Researcher: The target is an Hpt domain-containing protein from Oligoflexales. Where does our 88-residue minibinder sit on it?

Modeller: On a mostly helical surface, with a hydrophobic patch flanked by acidic and basic side chains. All structures and changes in binding here are computed, not measured.

Researcher: The target sequence is: MLIEVDKELEDVFPVYIRNRQEDLMNLEISLERKDFDVLKQIGHKVAGNAAGYGLQDLGKFAKDLESSAADKKLDECQKLVVQMKDYIKGLELKFV

The starting binder, our first baseline, is: MREYRVEDLEINPELVVRKGDKLVILQNARLRLIDEDGNEEEEEAFDVVIIVLVDADEEGVKQALIEALTLYPFGGDPSHRIVEVTIR

Predicted complex (target, then binder):
Amino acid sequence: MLIEVDKELEDVFPVYIRNRQEDLMNLEISLERKDFDVLKQIGHKVAGNAAGYGLQDLGKFAKDLESSAADKKLDECQKLVVQMKDYIKGLELKFV
Amino acid sequence: MREYRVEDLEINPELVVRKGDKLVILQNARLRLIDEDGNEEEEEAFDVVIIVLVDADEEGVKQALIEALTLYPFGGDPSHRIVEVTIR
Repeated sequence: MLIEVDKELEDVFPVYIRNRQEDLMNLEISLERKDFDVLKQIGHKVAGNAAGYGLQDLGKFAKDLESSAADKKLDECQKLVVQMKDYIKGLELKFV
Repeated sequence: MREYRVEDLEINPELVVRKGDKLVILQNARLRLIDEDGNEEEEEAFDVVIIVLVDADEEGVKQALIEALTLYPFGGDPSHRIVEVTIR
């Protein structure tokens, strides 16, 4: 998916993505453990920060993850984590 | 629309990059949010990006913080906003 990102963000964007890849690892562990509190916390965090980097779809997945984790809907949490992982894996960036 | 004040904002820069006349700051922030009724909440904002002019005065910095933080702590919820910030 091609994302146009403000050129000013070019040097900080890789750090942001590295932190999200670490979050994905923790999300996968939390799914195995059915740790809805951690799923909710990471969902909340990513929902709050993604839009500032132009990643509105990631933010939406994360907000839905926060809500689904609060409702303890494990199957929905699994689907949303897969969507977040695929979104990050498929990113193509254009710094404009 | 719910309005919040942030008091004693603690800023922890992870990366500061200068782009011409601007600073681009990647940071974590601890927020003491106070709502219209005086109820206090704590919120942590992770990996927030802030862009300020290199020569900004205190009010310019506060305004940039308000703009950057107003959506982040609420999971991107536009029905919430920050209207005032004080820095520790």

The first trial makes the binder substitutions K19R, V48F, V49P and V61I. True or false: together they favor binding.

Modeller: True, in the prediction, and all four enter the baseline. On strand 2, K19 has a salt bridge to the target's D11. R19 keeps it, adds one to E10 and hydrogen-bonds to the K7 backbone, plausibly because arginine's broad tip serves several partners. On strand 4, P49 still rests on the target's G52 and Y53, while F48 only grazes the surface. I61 makes no lasting contact. No substitution can be credited alone.

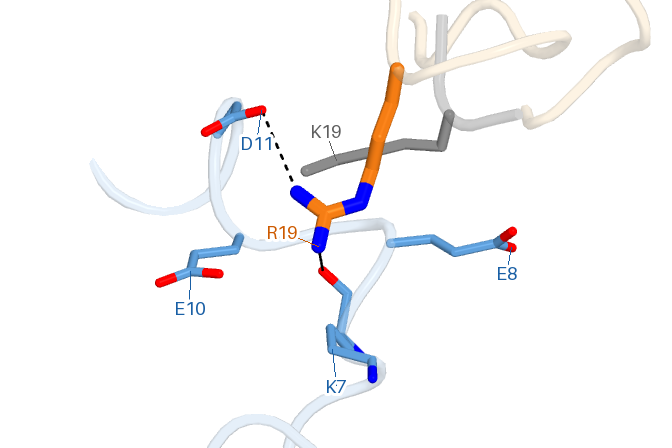
K19R beside the target's K7, E8, E10 and D11, with the old side chain gray, the new one orange and target residues blue. Only one of the repeated predictions is pictured each time, with dashes for its possible hydrogen bonds; the text follows the consensus of the predictions, so the two can differ.

Researcher: Is L26A with H80E an improvement over that baseline?

Modeller: No, it's a large predicted step backward, with no reliable pose. L26, on strand 3, lies against the target's V15 and Y16, and alanine probably leaves that greasy patch underfilled. H80 is off the interface, but its replacement could contribute.

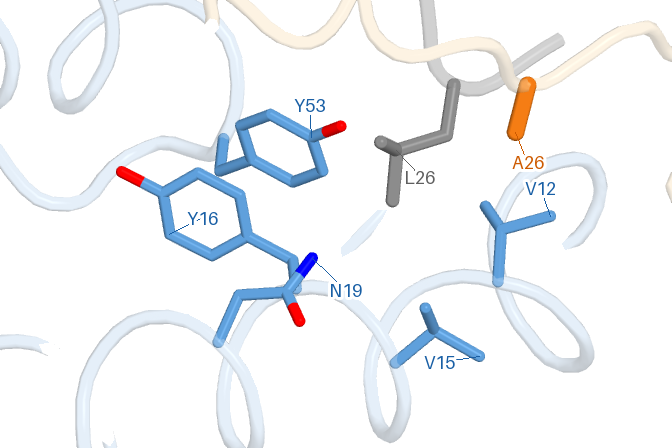
L26A with the target's V12, V15, Y16, N19 and Y53.

Researcher: Evaluate L26A with I87V: better, worse or equivalent?

Modeller: A far worse predicted binder, again without a settled pose. I87 sits in a loop with no stable target contact, so suspicion falls on the substitution both trials share, L26A.

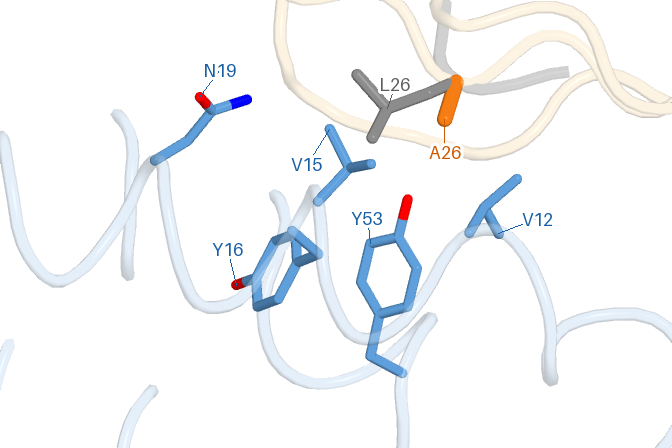
L26A near the target's V12, V15, Y16, N19 and Y53.

Researcher: Do V17R, L26D, P49I and L71V make a better or a worse binder?

Modeller: A much worse one, by prediction, and the model cannot place it reliably. Binder V17 and L26 cover the target's V12, V15 and Y16 between them, so charges there are probably costly to bury. The other substitutions alter the contact with the target's G52 and Y53, and a light touch from helix 1.

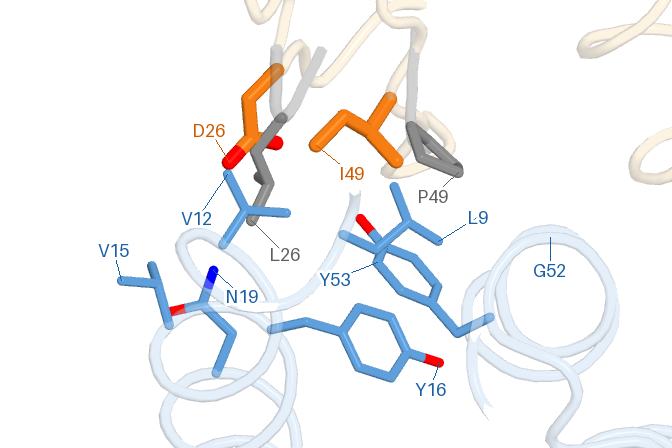
P49I and L26D laid onto the earlier design's pose, with the target's L9, V12, V15, Y16, G52 and Y53.

Researcher: With V17P, K22Q, D47E and Y72P, would binding suffer?

Modeller: Yes, predicted binding suffers badly, and no dependable pose emerges. Prolines may distort strand 2 and helix 1, and glutamine lacks the charge that pairs K22 with the target's E8. Binder D47, on strand 4, engages the target's Y16, N19, R20 and Y53, a fit that extra length could upset.

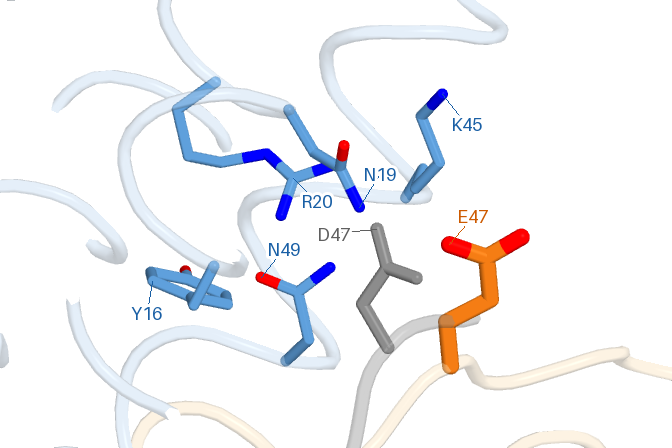
D47E laid onto the earlier design's pose, with the target's Y16, N19, R20, K45 and N49.

Researcher: Would you call R19N with Y72L stronger or weaker?

Modeller: Far weaker, as modelled. The short, neutral asparagine loses both salt bridges and the backbone hydrogen bond, merely brushing the target's E8. On helix 1, Y72 covers the target's G48 and N49, whereas leucine reaches only G48.

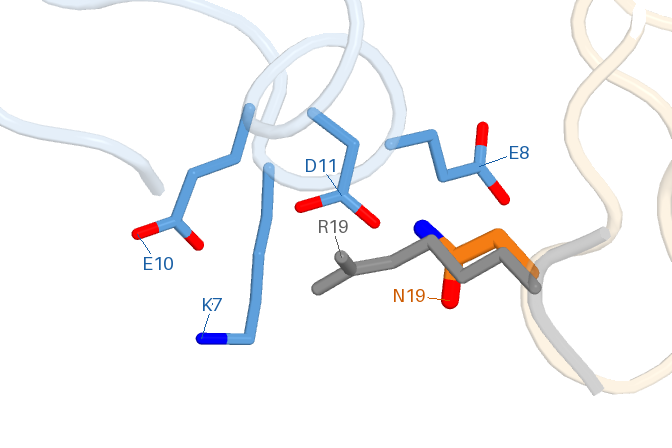
R19N with the target's K7, E8, E10 and D11.

Researcher: True or false: E14N, R19L, F48Y and L71I would favor binding.

Modeller: False; they are predicted to disfavor it strongly. L19 leans on the target's E8 but offers the acidic patch no charge, and N14 loses E14's hydrogen bond to the target's N19. Y48 remains marginal. I71 gains packing on the target's A51, evidently too little to compensate.

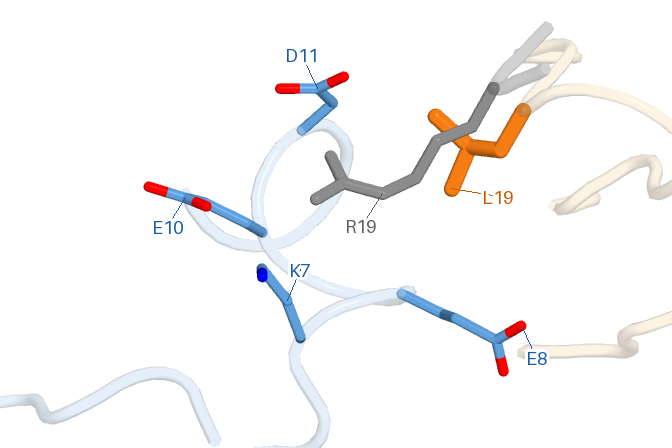
R19L with the target's K7, E8, E10 and D11.

Researcher: Are L15E, R19L, F46V and D47S an improvement?

Modeller: No, a major predicted setback, with no trustworthy pose. Glutamate replaces a strand 2 leucine that lies on the target's V12 and V15. The charges pairing with the target's E10, D11 and R20 disappear, as does the ring against its K45. Any of these could matter.

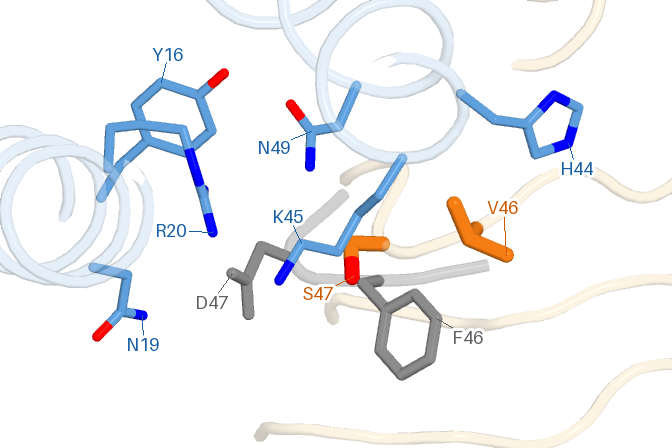
D47S and F46V with the target's Y16, N19, R20, H44, K45 and N49.

Researcher: How do you rate E14Y with R19K?

Modeller: A worse predicted binder. Lysine keeps the bonds to the target's K7 backbone and E10 but misses D11, and Y14 gives up the hydrogen bond to the target's N19. The retained positive charge may explain why the decline is smaller.

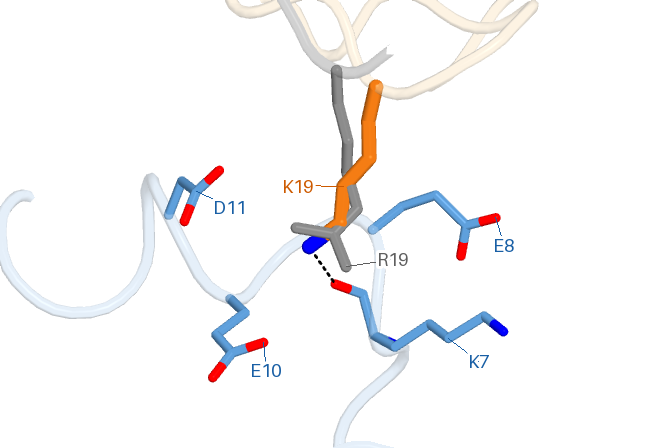
R19K with the target's K7, E8, E10 and D11.

Researcher: Do P73M and R81K turn it into a better or a worse binder?

Modeller: A better one, the model predicts, and both join the baseline. Neither new side chain steadily touches the target, and P73's contact with the target's G48 is gone. But binder L71 now packs against the target's A51, and Y72 hydrogen-bonds to its K45 backbone, though a few contacts elsewhere fade. Removing a proline may let helix 1 settle differently, but the two substitutions aren't separated.

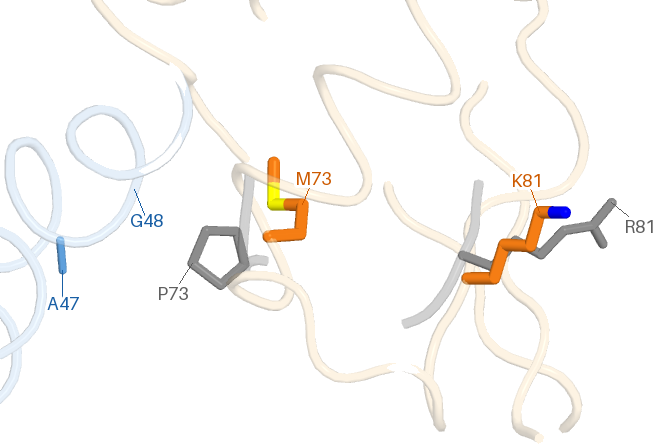
P73M and R81K, with the target's A47 and G48.

Researcher: Would binding suffer from K22Y, L26V, F48I and I51V?

Modeller: Yes, it is expected to. Y22, on strand 3, loses the salt bridge to the target's E8. The smaller V51, on strand 4, no longer reaches the target's L9, and V26 shifts from V15 to V12. Position 48 loses only a faint contact.

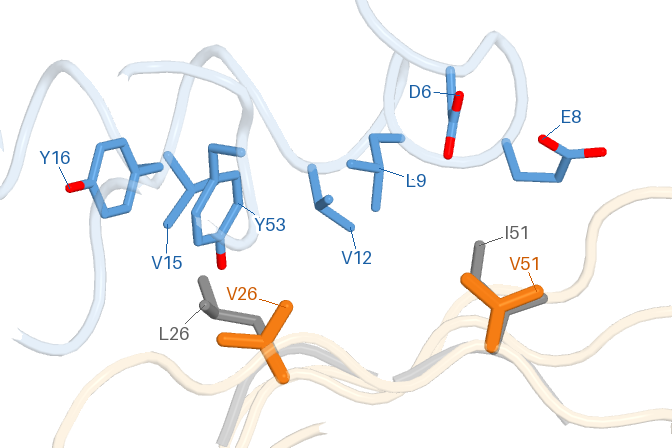
I51V and L26V with the target's E8, L9, V12 and V15.

Researcher: Is L15P with F48D stronger or weaker?

Modeller: Much weaker in the prediction, with no convincing pose. Proline removes the leucine covering the target's V12 and V15 and may disrupt strand 2. F48 hardly meets the target, so contacts say little about what aspartate does there.

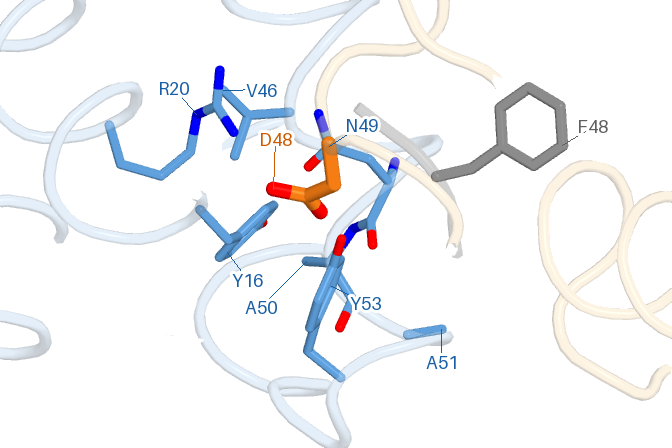
F48D laid onto the earlier design's pose, with the target's Y16, R20, N49 and Y53.

Researcher: True or false: D47E with Y72M would favor binding.

Modeller: False; predicted binding falls sharply. E47 keeps the polar contacts and even adds a salt bridge to the target's K45, but stops packing on Y16. M72 loses the target's N49 and the hydrogen bond to its K45 backbone. An extra salt bridge apparently doesn't offset the poorer fit.

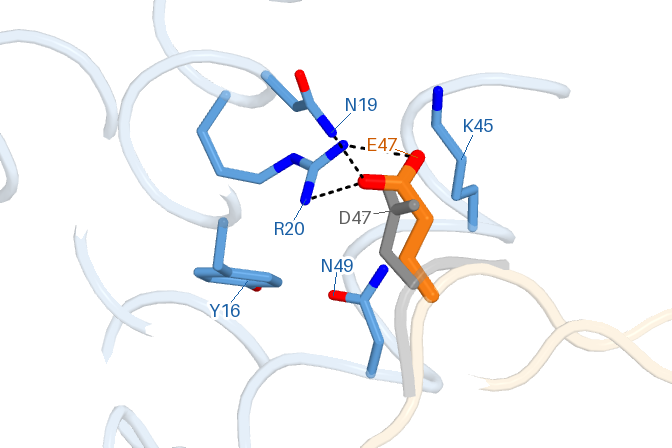
D47E with the target's Y16, N19, R20, K45 and N49.

Researcher: Do E14H, L15N, R19Y and L71V improve on the baseline?

Modeller: No, they're a predicted step backward. Y19 lies on the target's K7 and E8 without salt bridges, and polar N15 keeps the target's V15 but loses V12. H14 drops a faint contact, while V71 still meets the target's A51. The contacts don't explain why this is milder than other trials that remove the charge at 19.

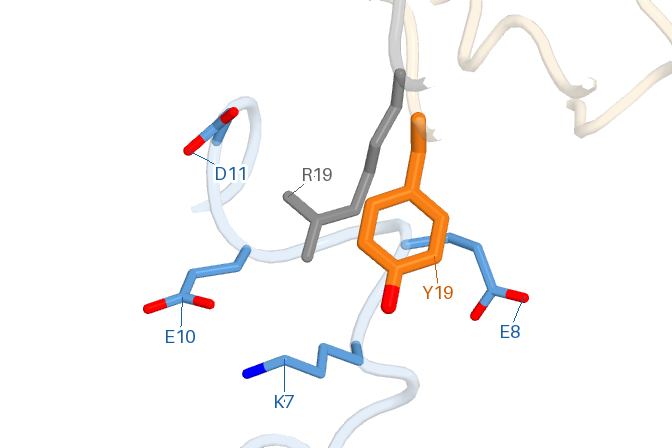
R19Y with the target's K7, E8, E10 and D11.

Researcher: Evaluate K22L, F48M, P49E and Y72F.

Modeller: A far worse binder, as computed. L22 cannot pair with the target's E8, E49 leaves its G52 and Y53, and M48 makes no lasting contact. F72 keeps the ring but loses the target's N49 and the K45 backbone bond, suggesting a role for tyrosine's hydroxyl.

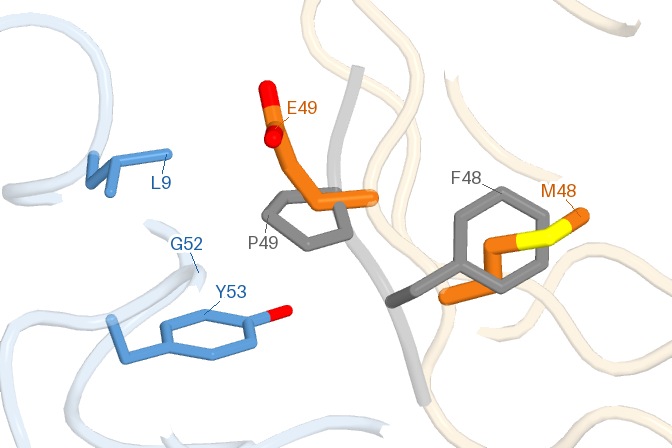
P49E and F48M with the target's L9, G52 and Y53.

Researcher: Better or worse with E14D, F46L, D47E and F48L?

Modeller: Considerably worse, the prediction says. L46 preserves the packing on the target's K45 and the backbone bond to N49, and positions 14 and 48 shed only slight contacts. E47 again gains the target's K45 and loses Y16, making it a likely contributor.

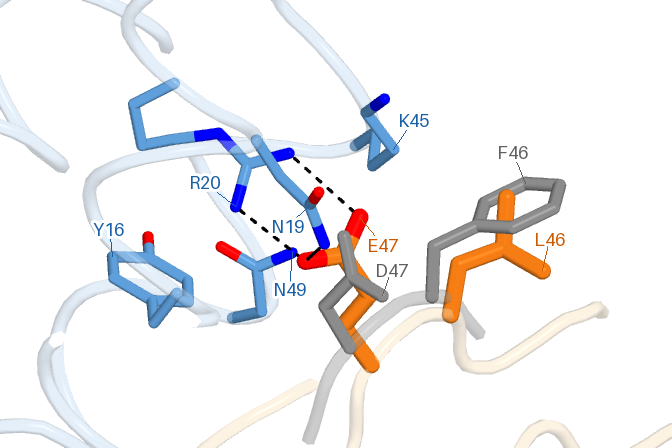
D47E and F46L with the target's Y16, N19, R20, K45 and N49.

Researcher: Would L15A, E43D, D47Y and Y72A hurt binding?

Modeller: Yes, severely in the model. Y47 abandons the target's Y16, N19, R20 and Y53 to rest on K45. The alanines give up nearly all the packing of L15 and Y72. D43, on strand 4, hydrogen-bonds to the target's H44, but that doesn't rescue the design.

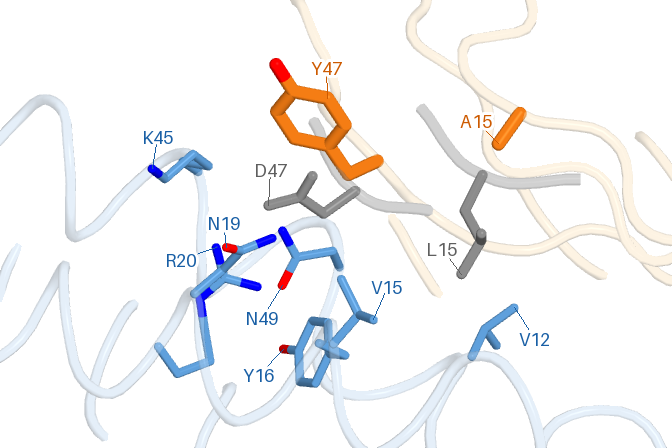
D47Y and L15A with the target's V12, V15, Y16, N19, R20 and K45.

Researcher: Stronger or weaker with L26A and Y72N?

Modeller: Predicted to be weaker. A26 loses the target's V15. N72 trades the K45 backbone bond for one to the target's G48 and loses N49, while binder D47 slips off Y16 and Y53. A pose survives this time, so L26A doesn't always abolish one.

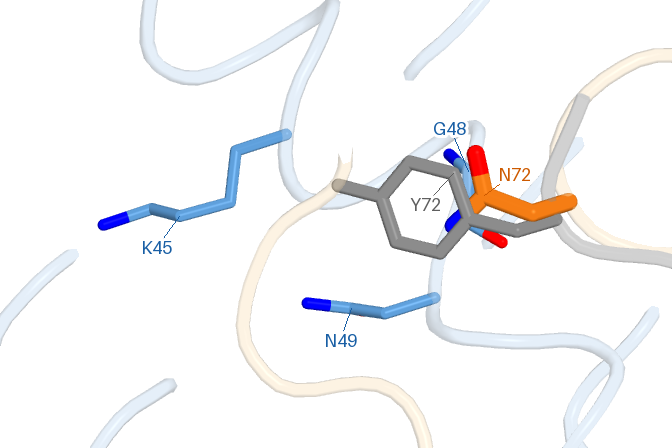
Y72N with the target's K45, G48 and N49.

Researcher: True or false: L15E, F46W, D47E and Y72R would favor binding.

Modeller: False; the model disfavors them heavily. E15 leaves the target's valines, E47 again loses Y16, and R72 retains only G48. W46 keeps the same contacts as phenylalanine.

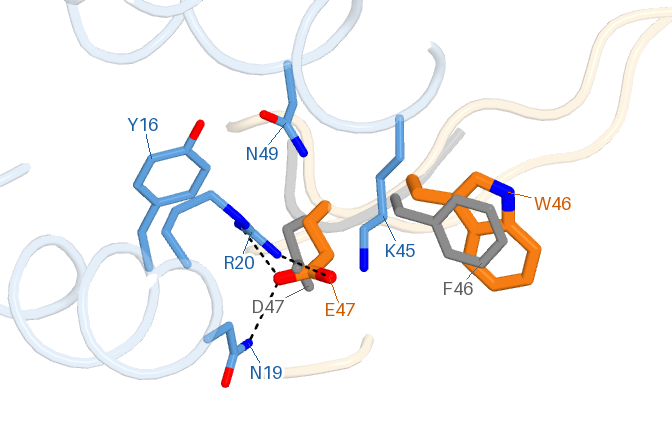
D47E and F46W with the target's Y16, N19, R20, K45 and N49.

Researcher: Which design comes out best overall?

Modeller: The one carrying K19R, V48F, V49P, V61I, P73M and R81K. It has a confidently modelled interface and is predicted to bind far better than the start: MREYRVEDLEINPELVVRRGDKLVILQNARLRLIDEDGNEEEEEAFDFPIIVLVDADEEGIKQALIEALTLYMFGGDPSHKIVEVTIR

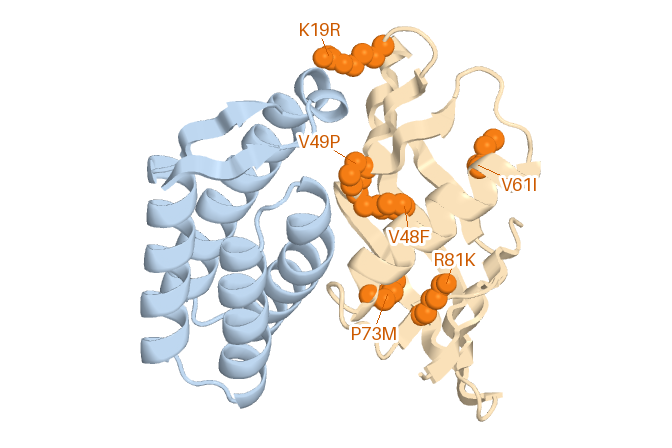
The final complex, target pale blue and binder pale orange, with side chains that differ from the start as orange spheres.

Researcher: What does this target want from a binder?

Modeller: Every trial combines substitutions, so these are inferences. The predictions favor positive charge facing the target's E8, E10 and D11, supplied by binder R19 and K22. They favor hydrophobic side chains at binder 15, 17, 24, 26, 49 and 51, around the target's L9, V12, V15 and Y53.

At binder 47 they favor aspartate, short enough to pack on the target's Y16 while bonding to N19 and R20. At 72 they favor tyrosine, which covers the target's G48 and N49 and bonds to its K45 backbone. Binder 46 adds a backbone bond with phenylalanine, leucine or tryptophan alike.

They argue against shrinking or charging the hydrophobic contacts, neutralizing 19 or 22, lengthening D47, replacing Y72, and putting proline at 15, 17 or 72.